Mutating an antibody Fv against a Ralstonia redox protein

The target is a Ralstonia redox protein, a regulator of disulfide bond formation.

Target sequence: MEFQKEIDARGLNCPLPILRTKKALADMQSGEVLKVLATDPGATRDFQAFAKQTGNELLAHSEQDKVFTFYMRRR

Starting Fv, numbered sequentially along each chain: VH: EVQLVQSGAEVKKPGESLKISCKGSGYTFTMFSIGWVRQMPGKGLEWMGIIQTKNSTARYSPSFQGQVTISADKSITTAYLQWSSLKASDTAMYYCARIADSGALDYWGQGTLVTVSS VL: DIVMTQTPLSSPVTLGQPASISCRSSQSLQDFEGFHDLSWLQQRPGQPPRLLIYDGSFRYSGVPDRFSGSGAGTDFTLKISRVEAEDVGVYYCMQYKQSPRTFGGGTKVEIK

Folding the sequences together gives this model.
């Protein structure tokens, strides 16, 4: 999936992956896509809640070898 | 070792163009945005804007929108700040800085002094 | 734009004594998870700024523990517990809660 910015939040635990995502999105233009890597077991639930709370769209997410990948569209 | 190395000091006349550079090394350039900060002589720090280095998308502080161009060339890990027509009021020190994942400015270039006089 | 107001403008301090610098924002800097989108920078004479404190209170790597940040919401403080000669310079707060990023006006720390 095409993205304009990527951040690496692997090894970080709640709430740091969400905090880093929020900070990255704040510097992005509306409609741009952020790719996030995370390893926190709760990351999928947290990113889903973050999308609902903020209006940023979770376009896709996946897991491979305990690494989660999220694609977030800046609202 | 993370470093931001800026191009050297410039002495220009009003109306001339200028492009100054900020070369990043010691890290994956496309993983971090670069910001530009102006410091006029004897004054404080002013945010100019930010460049997303992966896709070369810039966003400007309103005071600088239309006044400068911020760009990047990821193939040589370099960000740029450019004027099409300098004014005497552009005389200042210009810093580039890397935006950490926290949002803070964790590494700074050494600065580029731009002097514009007739 | 979020306006950042620093006080005092100048802080002359005796070596070994504490210094305290205030930064007030026109809007809350508390983010989604309760962290604060504020950093403190030090600019020594003739040098570029350097990061001291991020997210309101977290000391950046390599920064001496005599520097501490505190505060919440709109009111933030940088403290230097015992001022040393190398601490002379101008200190800035910067918010990164919303675009555009904005700086405080600076506080000059000098030895009297």
């Amino acid at each position: 999936m095409e993205f304009q910015k990527e951040i690496d939040a692997r090894g970080l635990n709640c709430p740091l992956p969400i905090l880093r995502t929020k900070k990255a999105l704040a510097d992005m233009q509306s409609g741009e896509v952020l790719k996030v890597l995370a390893t926190d077991p709760g990351a999928t639930r947290d990113f889903q809640a973050f999308a609902k709370q903020t209006g940023n769209e979770l376009l896709a997410h996946s897991e491979q070898d305990k690494v989660f990948t999220f694609y977030m569209r800046r609202r | 070792e993370v470093q931001l190395v800026q191009s050297g000091a410039e002495v220009k006349k009003p109306g001339e163009s200028l492009k100054i550079s900020c070369k990043g090394s010691g890290y994956t350039f496309t993983m971090f945005s670069i910001g530009w900060v102006r410091q006029m002589p004897g004054k404080g720090l002013e945010w100019m804007g930010i460049i997303q280095t992966k896709n070369s998308t810039a966003r400007y502080s309103p005071s600088f929108q239309g006044q400068v161009t911020i760009s990047a060339d990821k193939s040589i890990t370099t960000a740029y700040l450019q004027w099409s027509s300098l004014k005497a009021s552009d005389t200042a020190m210009y810093y580039c800085a890397r935006i950490a994942d926290s949002g803070a400015l964790d590494y700074w270039g050494q600065g580029t002094l731009v002097t514009v006089s007739s | 734009d979020i306006v950042m107001t620093q006080t005092p403008l100048s802080s002359p301090v005796t070596l070994g004594q504490p210094a305290s610098i205030s930064c007030r924002s026109s809007q809350s800097l508390q983010d989604f998870e309760g962290f604060h989108d504020l950093s403190w920078l030090q600019q020594r004479p003739g040098q570029p700024p350097r990061l001291l404190i991020y997210d309101g209170s977290f000391r950046y790597s390599g920064v001496p523990d005599r520097f501490s940040g505190s505060g919440a919401g709109t009111d933030f403080t940088l403290k230097i517990s015992r001022v040393e000669a190398e601490d002379v310079g101008v200190y800035y707060c910067m918010q990164y809660k919303q675009s555009p990023r904005t700086f405080g006006g600076g506080t000059k720390v000098e030895i009297k």

Every structure and binding outcome here is predicted, and none has been measured.

Round 1 changes R to N at position L:101 in CDR-L3 (H: and L: mark the antibody's heavy and light chains, and target residues have no prefix). Predicted affinity falls. The arginine forms a salt bridge with D27 on the target's helix, and with asparagine the complex cannot be modelled reliably. A shorter, neutral side chain probably cannot replace that charge pair. The starting design remains the reference, meaning the best design so far.

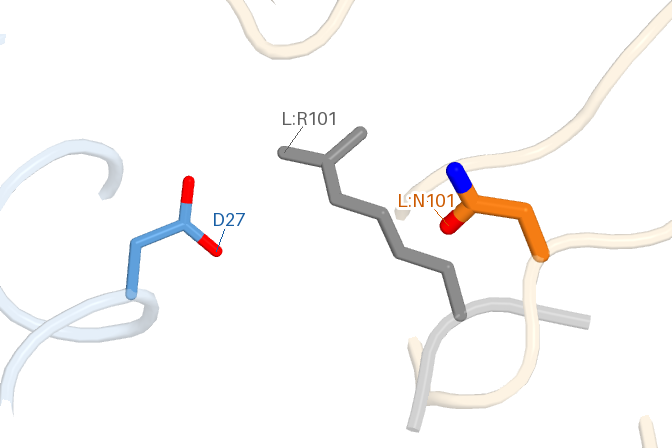
R to N at L:101 beside D27, with the old side chain gray, the new one orange and the target blue. Throughout, dashed lines are the polar contacts of just the one model drawn; the text goes by what most predictions agree on, which may be fewer bonds.

Round 2, N to I at position H:55 in CDR-H2, is expected to enhance affinity greatly and becomes the reference. Both side chains rest against Q4, while H:M31 gains a backbone hydrogen bond to K5. Isoleucine may fit the aliphatic part of Q4 better and help seat the neighbouring loop.

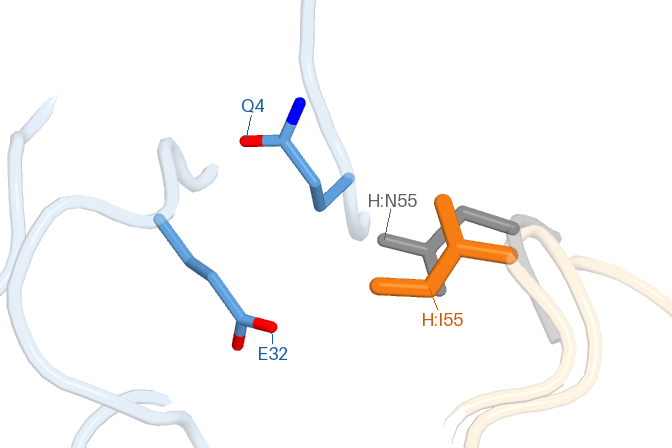
N to I at H:55, with target Q4 and E32.

Round 3 changes T to R at position H:57 in CDR-H2. It ranks better and is kept. Threonine only grazes Q29 and E32, whereas arginine lies against both, forms a salt bridge with E32 and hydrogen bonds to the D27 backbone. Its reach and charge apparently outweigh a lost contact between L:F35 and P15.

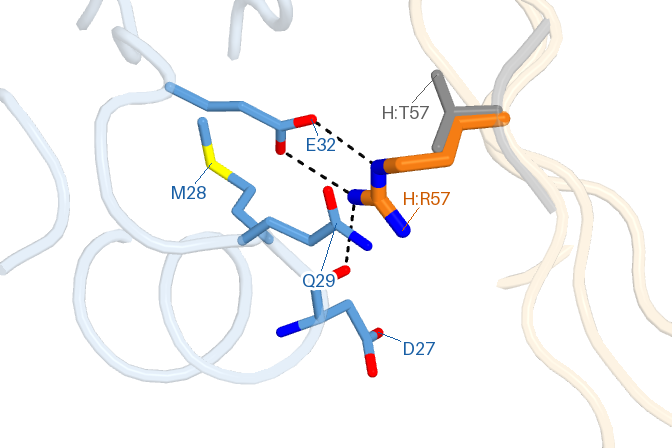
T to R at H:57, with target D27, M28, Q29 and E32.

Round 4 pairs F to Y at position L:35 in CDR-L1 with Y to S at position L:96 in CDR-L3. Predicted affinity rises, and both carry forward. The ring at L:35 still covers the helix leucines L16 and L19, while L:96 gives up a marginal contact with K23. These contacts do not explain the gain, and neither mutation can be credited alone.

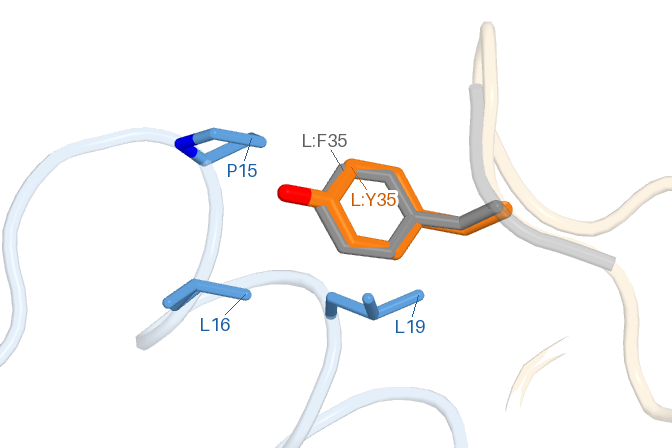
F to Y at L:35, with target P15, L16 and L19.

In round 5, K to A at position H:54 and R to N at position H:57, both in CDR-H2, are predicted to impair binding severely and are dropped. Lysine lies along F3 and Q4, but alanine hardly reaches Q4. Asparagine retains only a hydrogen bond to E32 in place of arginine's network, and the H:M31 bond to K5 disappears. H:D101 gains a salt bridge with R20, but L:K97 comes near the like-charged K22. Shortening either side chain could contribute to the loss.

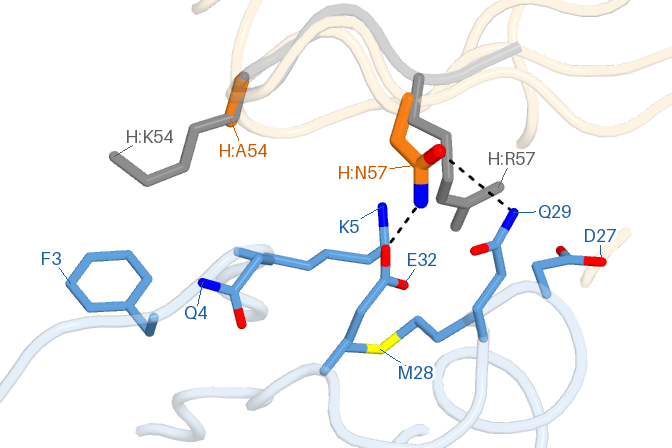
K to A at H:54 and R to N at H:57, with target F3, Q4, D27, Q29 and E32 among the residues drawn.

Round 6 combines F to D at position H:32 in CDR-H1 with K to Y at position H:54, and ranks far worse. In the reference, H:F32 just brushes K5 and H:K54 sits against F3 and Q4. The variant has no trustworthy pose, so it is unclear whether the new charge, the bulky ring or both are responsible.

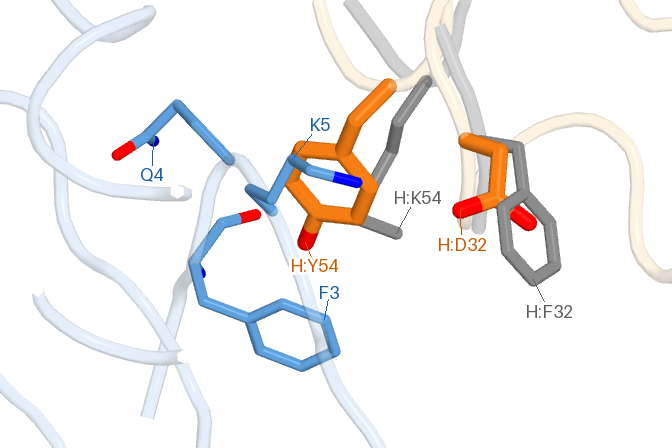
F to D at H:32 and K to Y at H:54, overlaid on the reference pose beside F3, Q4 and K5.

Round 7 tries Y to R at position L:35, and predicted affinity falls sharply. Tyrosine contacts both L16 and L19 of the target, whereas arginine keeps only L19. This hydrophobic patch seems to prefer a broad aromatic face to a flexible, charged chain, so tyrosine stays.

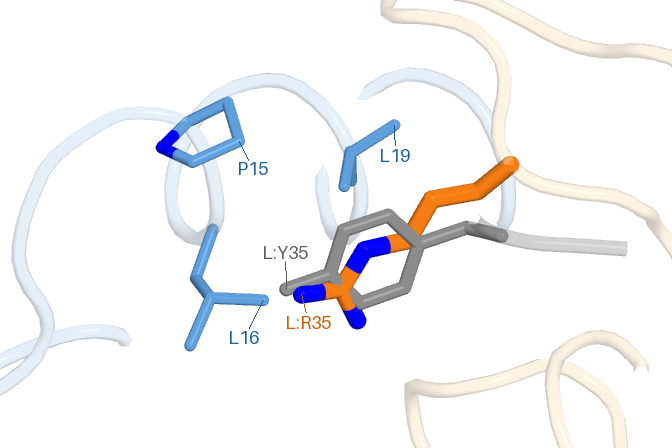
Y to R at L:35, with target P15, L16 and L19.

Round 8, D to Y at position H:101 in CDR-H3, is predicted to be neutral and is not adopted. Aspartate makes only glancing contact with I7, D8, R20 and K23. Tyrosine settles against I7, D8 and R20 and hydrogen bonds to the D8 backbone, but the H:M31 bond to K5 is lost. The gains and the loss may cancel.

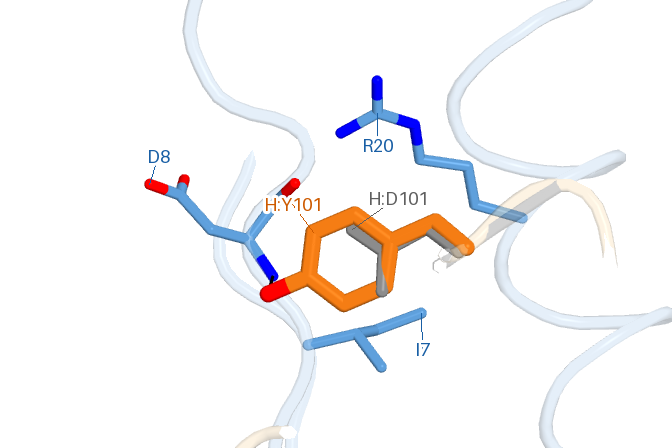
D to Y at H:101, with target I7, D8 and R20.

Round 9 changes D to P at position H:101, which is expected to reduce affinity. Proline leans on R20, H:M31 reaches D8 and H:R57 hydrogen bonds to Q29. However, H:M31 loses its bond to K5, and both H:I50 and H:R57 lose their hold on D27. Proline's constrained backbone may shift how the heavy chain sits, and aspartate is retained.

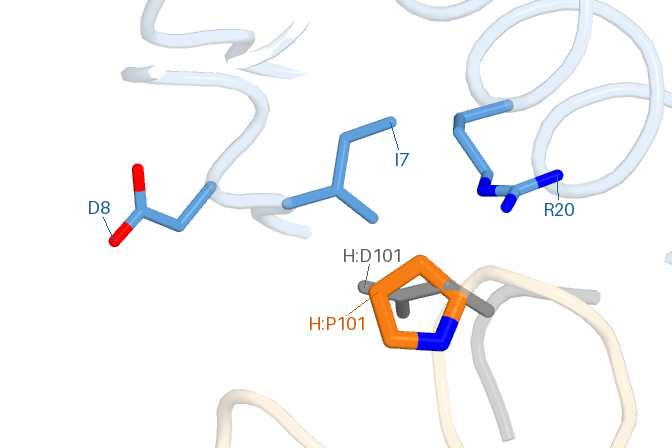
D to P at H:101, with target I7, D8 and R20.

Round 10 makes S to W at position H:102 in CDR-H3 and R to L at position L:101. The pair is predicted to be strongly deleterious. The reference has a backbone hydrogen bond from H:S102 to K23 and the L:R101 salt bridge to D27, while the variant cannot be placed with confidence. Losing the arginine is a plausible cause given round 1, and tryptophan may add crowding.

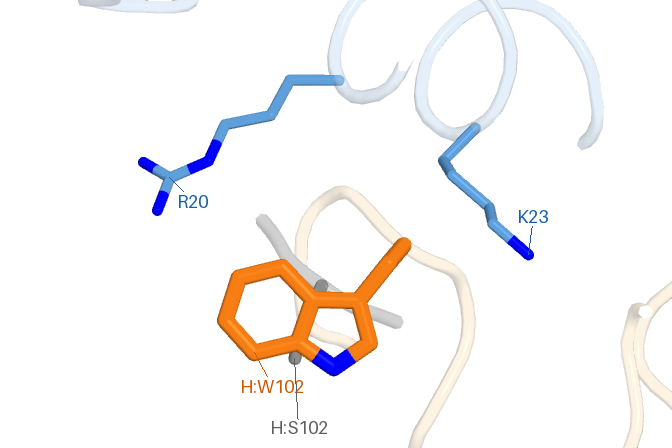
S to W at H:102, with target R20 and K23.

Round 11, F to Y at position H:32, leaves predicted affinity about the same. Either ring only skims K5, so the added hydroxyl seems to have little to do. The reference keeps phenylalanine.

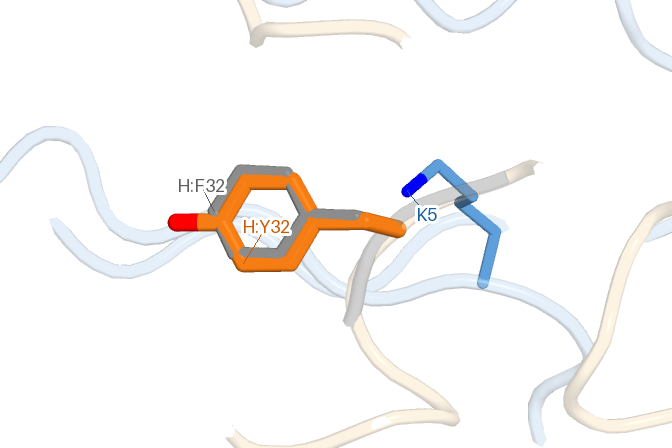
F to Y at H:32, with target K5.

Round 12 joins I to L at position H:55 with S to L at position H:102, and ranks far worse. The original residues contact Q4 and K23 respectively, but no dependable model shows what the leucines do. Extra bulk at H:102 is one possible cause and altered branching at H:55 is another.

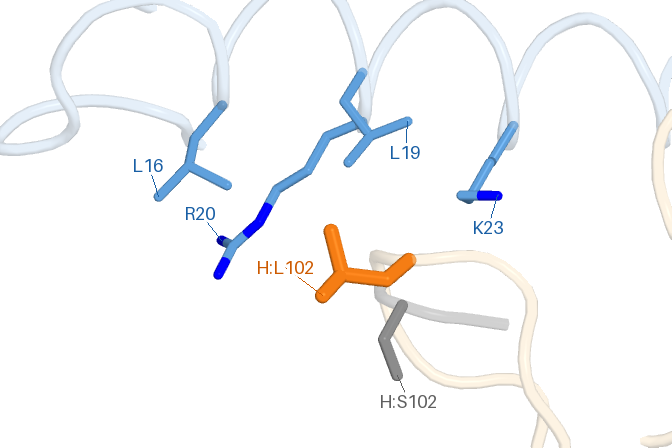
S to L at H:102, with target L16, L19, R20 and K23.

Round 13 changes F to T at position H:32 and S to D at position H:102. Predicted affinity drops steeply. Threonine still brushes K5, and aspartate keeps the backbone hydrogen bond to K23 while also pressing against that lysine, so the contacts leave the result unexplained. One possibility is that another carboxylate is unwelcome where light chain aspartates already serve K23, although losing the H:32 ring could also matter.

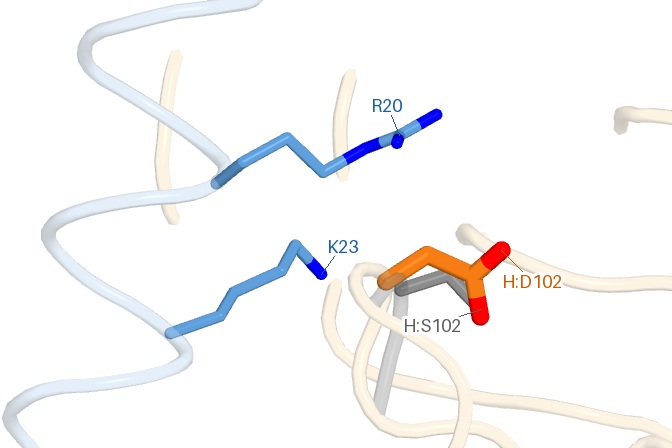
S to D at H:102, with target R20 and K23.

In round 14, I to P at position H:50 in CDR-H2 and D to R at position L:31 in CDR-L1 are expected to reduce affinity greatly. In the reference, H:I50 rests on D27, and L:D31 touches L19 and forms salt bridges with K22 and K23. The variant's binding mode is uncertain. Arginine would probably repel those lysines and proline could distort the antibody's backbone, but the two effects cannot be separated.

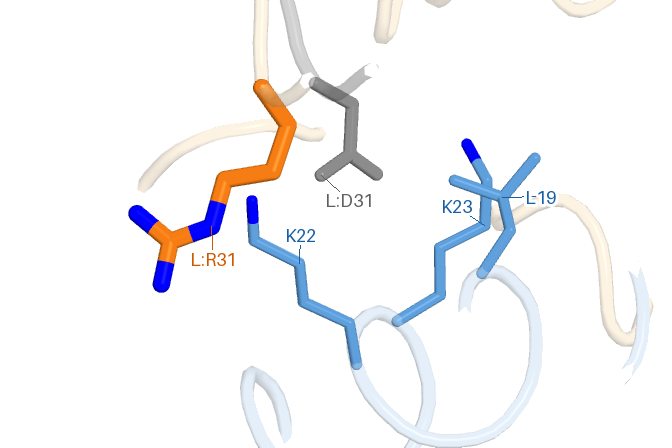
D to R at L:31, overlaid on the reference pose beside target L19, K22 and K23.

Round 15 changes D to I at position L:55 in CDR-L2 and is predicted to impair binding badly, so the reference stands. The aspartate forms a salt bridge with K23, and no reliable pose emerges with isoleucine. A hydrophobic side chain probably leaves the lysine's charge less well compensated.

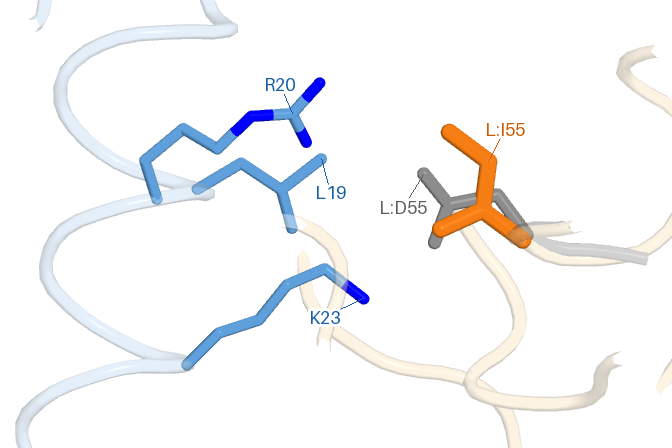
D to I at L:55, overlaid on the reference pose beside target L19, R20 and K23.

Round 16, F to L at position L:32 in CDR-L1, is predicted to be beneficial and joins the reference. Phenylalanine contacts L19, whereas leucine reaches both L19 and P15 in the adjoining target loop. The smaller, branched side chain may follow this end of the hydrophobic patch more closely.

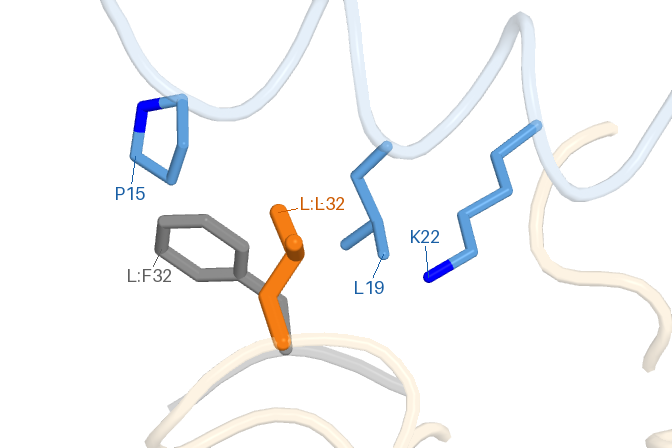
F to L at L:32, with target P15, L19 and K22.

Round 17 changes Q to N at position H:52 in CDR-H2. It ranks better and is kept. Glutamine hydrogen bonds to the D27 backbone, while asparagine bonds to the Q4 backbone. The same amide on a shorter stem may find better geometry, with less flexibility to lose on binding.

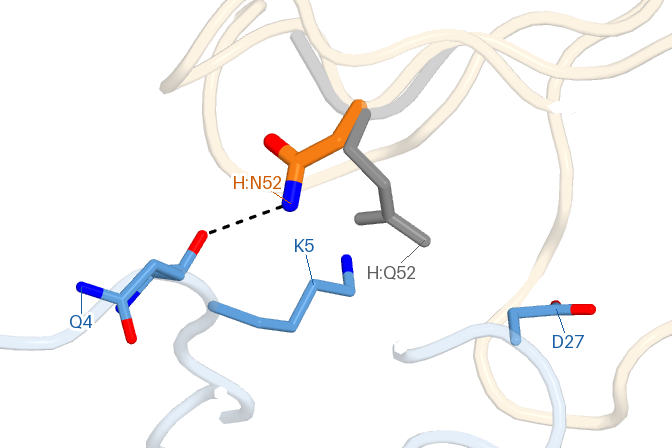
Q to N at H:52, with target Q4, K5 and D27.

The round 17 design is the best overall, ranking far better than the start with a confidently predicted interface. It differs from the start in carrying H:N52, H:I55, H:R57, L:L32, L:Y35 and L:S96.

Final Fv: VH: EVQLVQSGAEVKKPGESLKISCKGSGYTFTMFSIGWVRQMPGKGLEWMGIINTKISRARYSPSFQGQVTISADKSITTAYLQWSSLKASDTAMYYCARIADSGALDYWGQGTLVTVSS VL: DIVMTQTPLSSPVTLGQPASISCRSSQSLQDLEGYHDLSWLQQRPGQPPRLLIYDGSFRYSGVPDRFSGSGAGTDFTLKISRVEAEDVGVYYCMQSKQSPRTFGGGTKVEIK

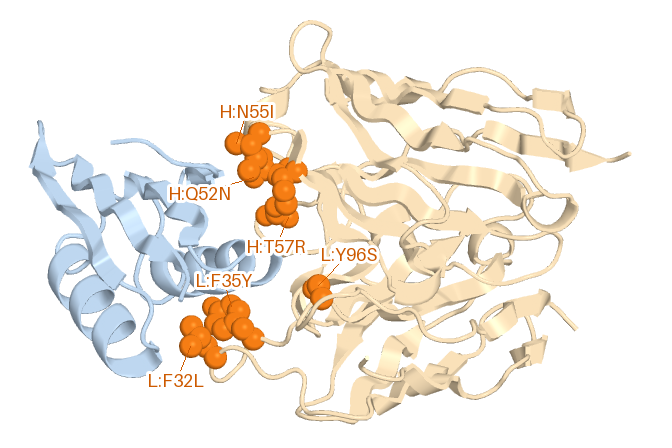
The final complex, with the target pale blue, the binder pale orange and side chains that differ from the start as orange spheres.

Against this target, the predictions favor a binder that matches the charges of the helix. Aspartates at L:31, L:37 and L:55 pair with K23, L:D31 also pairs with K22, and arginine at L:101 meets D27. The adjacent patch of P15, L16 and L19 suits hydrophobic side chains, with leucine at L:32 and an aromatic ring at L:35.

On the heavy chain, they favor a short amide at H:52 for the Q4 backbone, isoleucine at H:55 against Q4, and a long, positive arginine at H:57 spanning D27 to E32. H:M31, H:I50, H:K54 and H:R59 supply supporting contacts. Serine at H:102 and lysine at H:54 look worth keeping, although their replacements were only tested alongside other mutations. There is some latitude at H:32, which accepts either F or Y, and at H:101, where aspartate pairs with R20 in the final model but tyrosine ranks about the same when tried.

The predictions argue against removing the charged partners of K23 and D27, putting arginine on the leucine patch, or placing proline at H:101. Added contacts alone are a poor guide, since a local gain can come with losses elsewhere in the interface.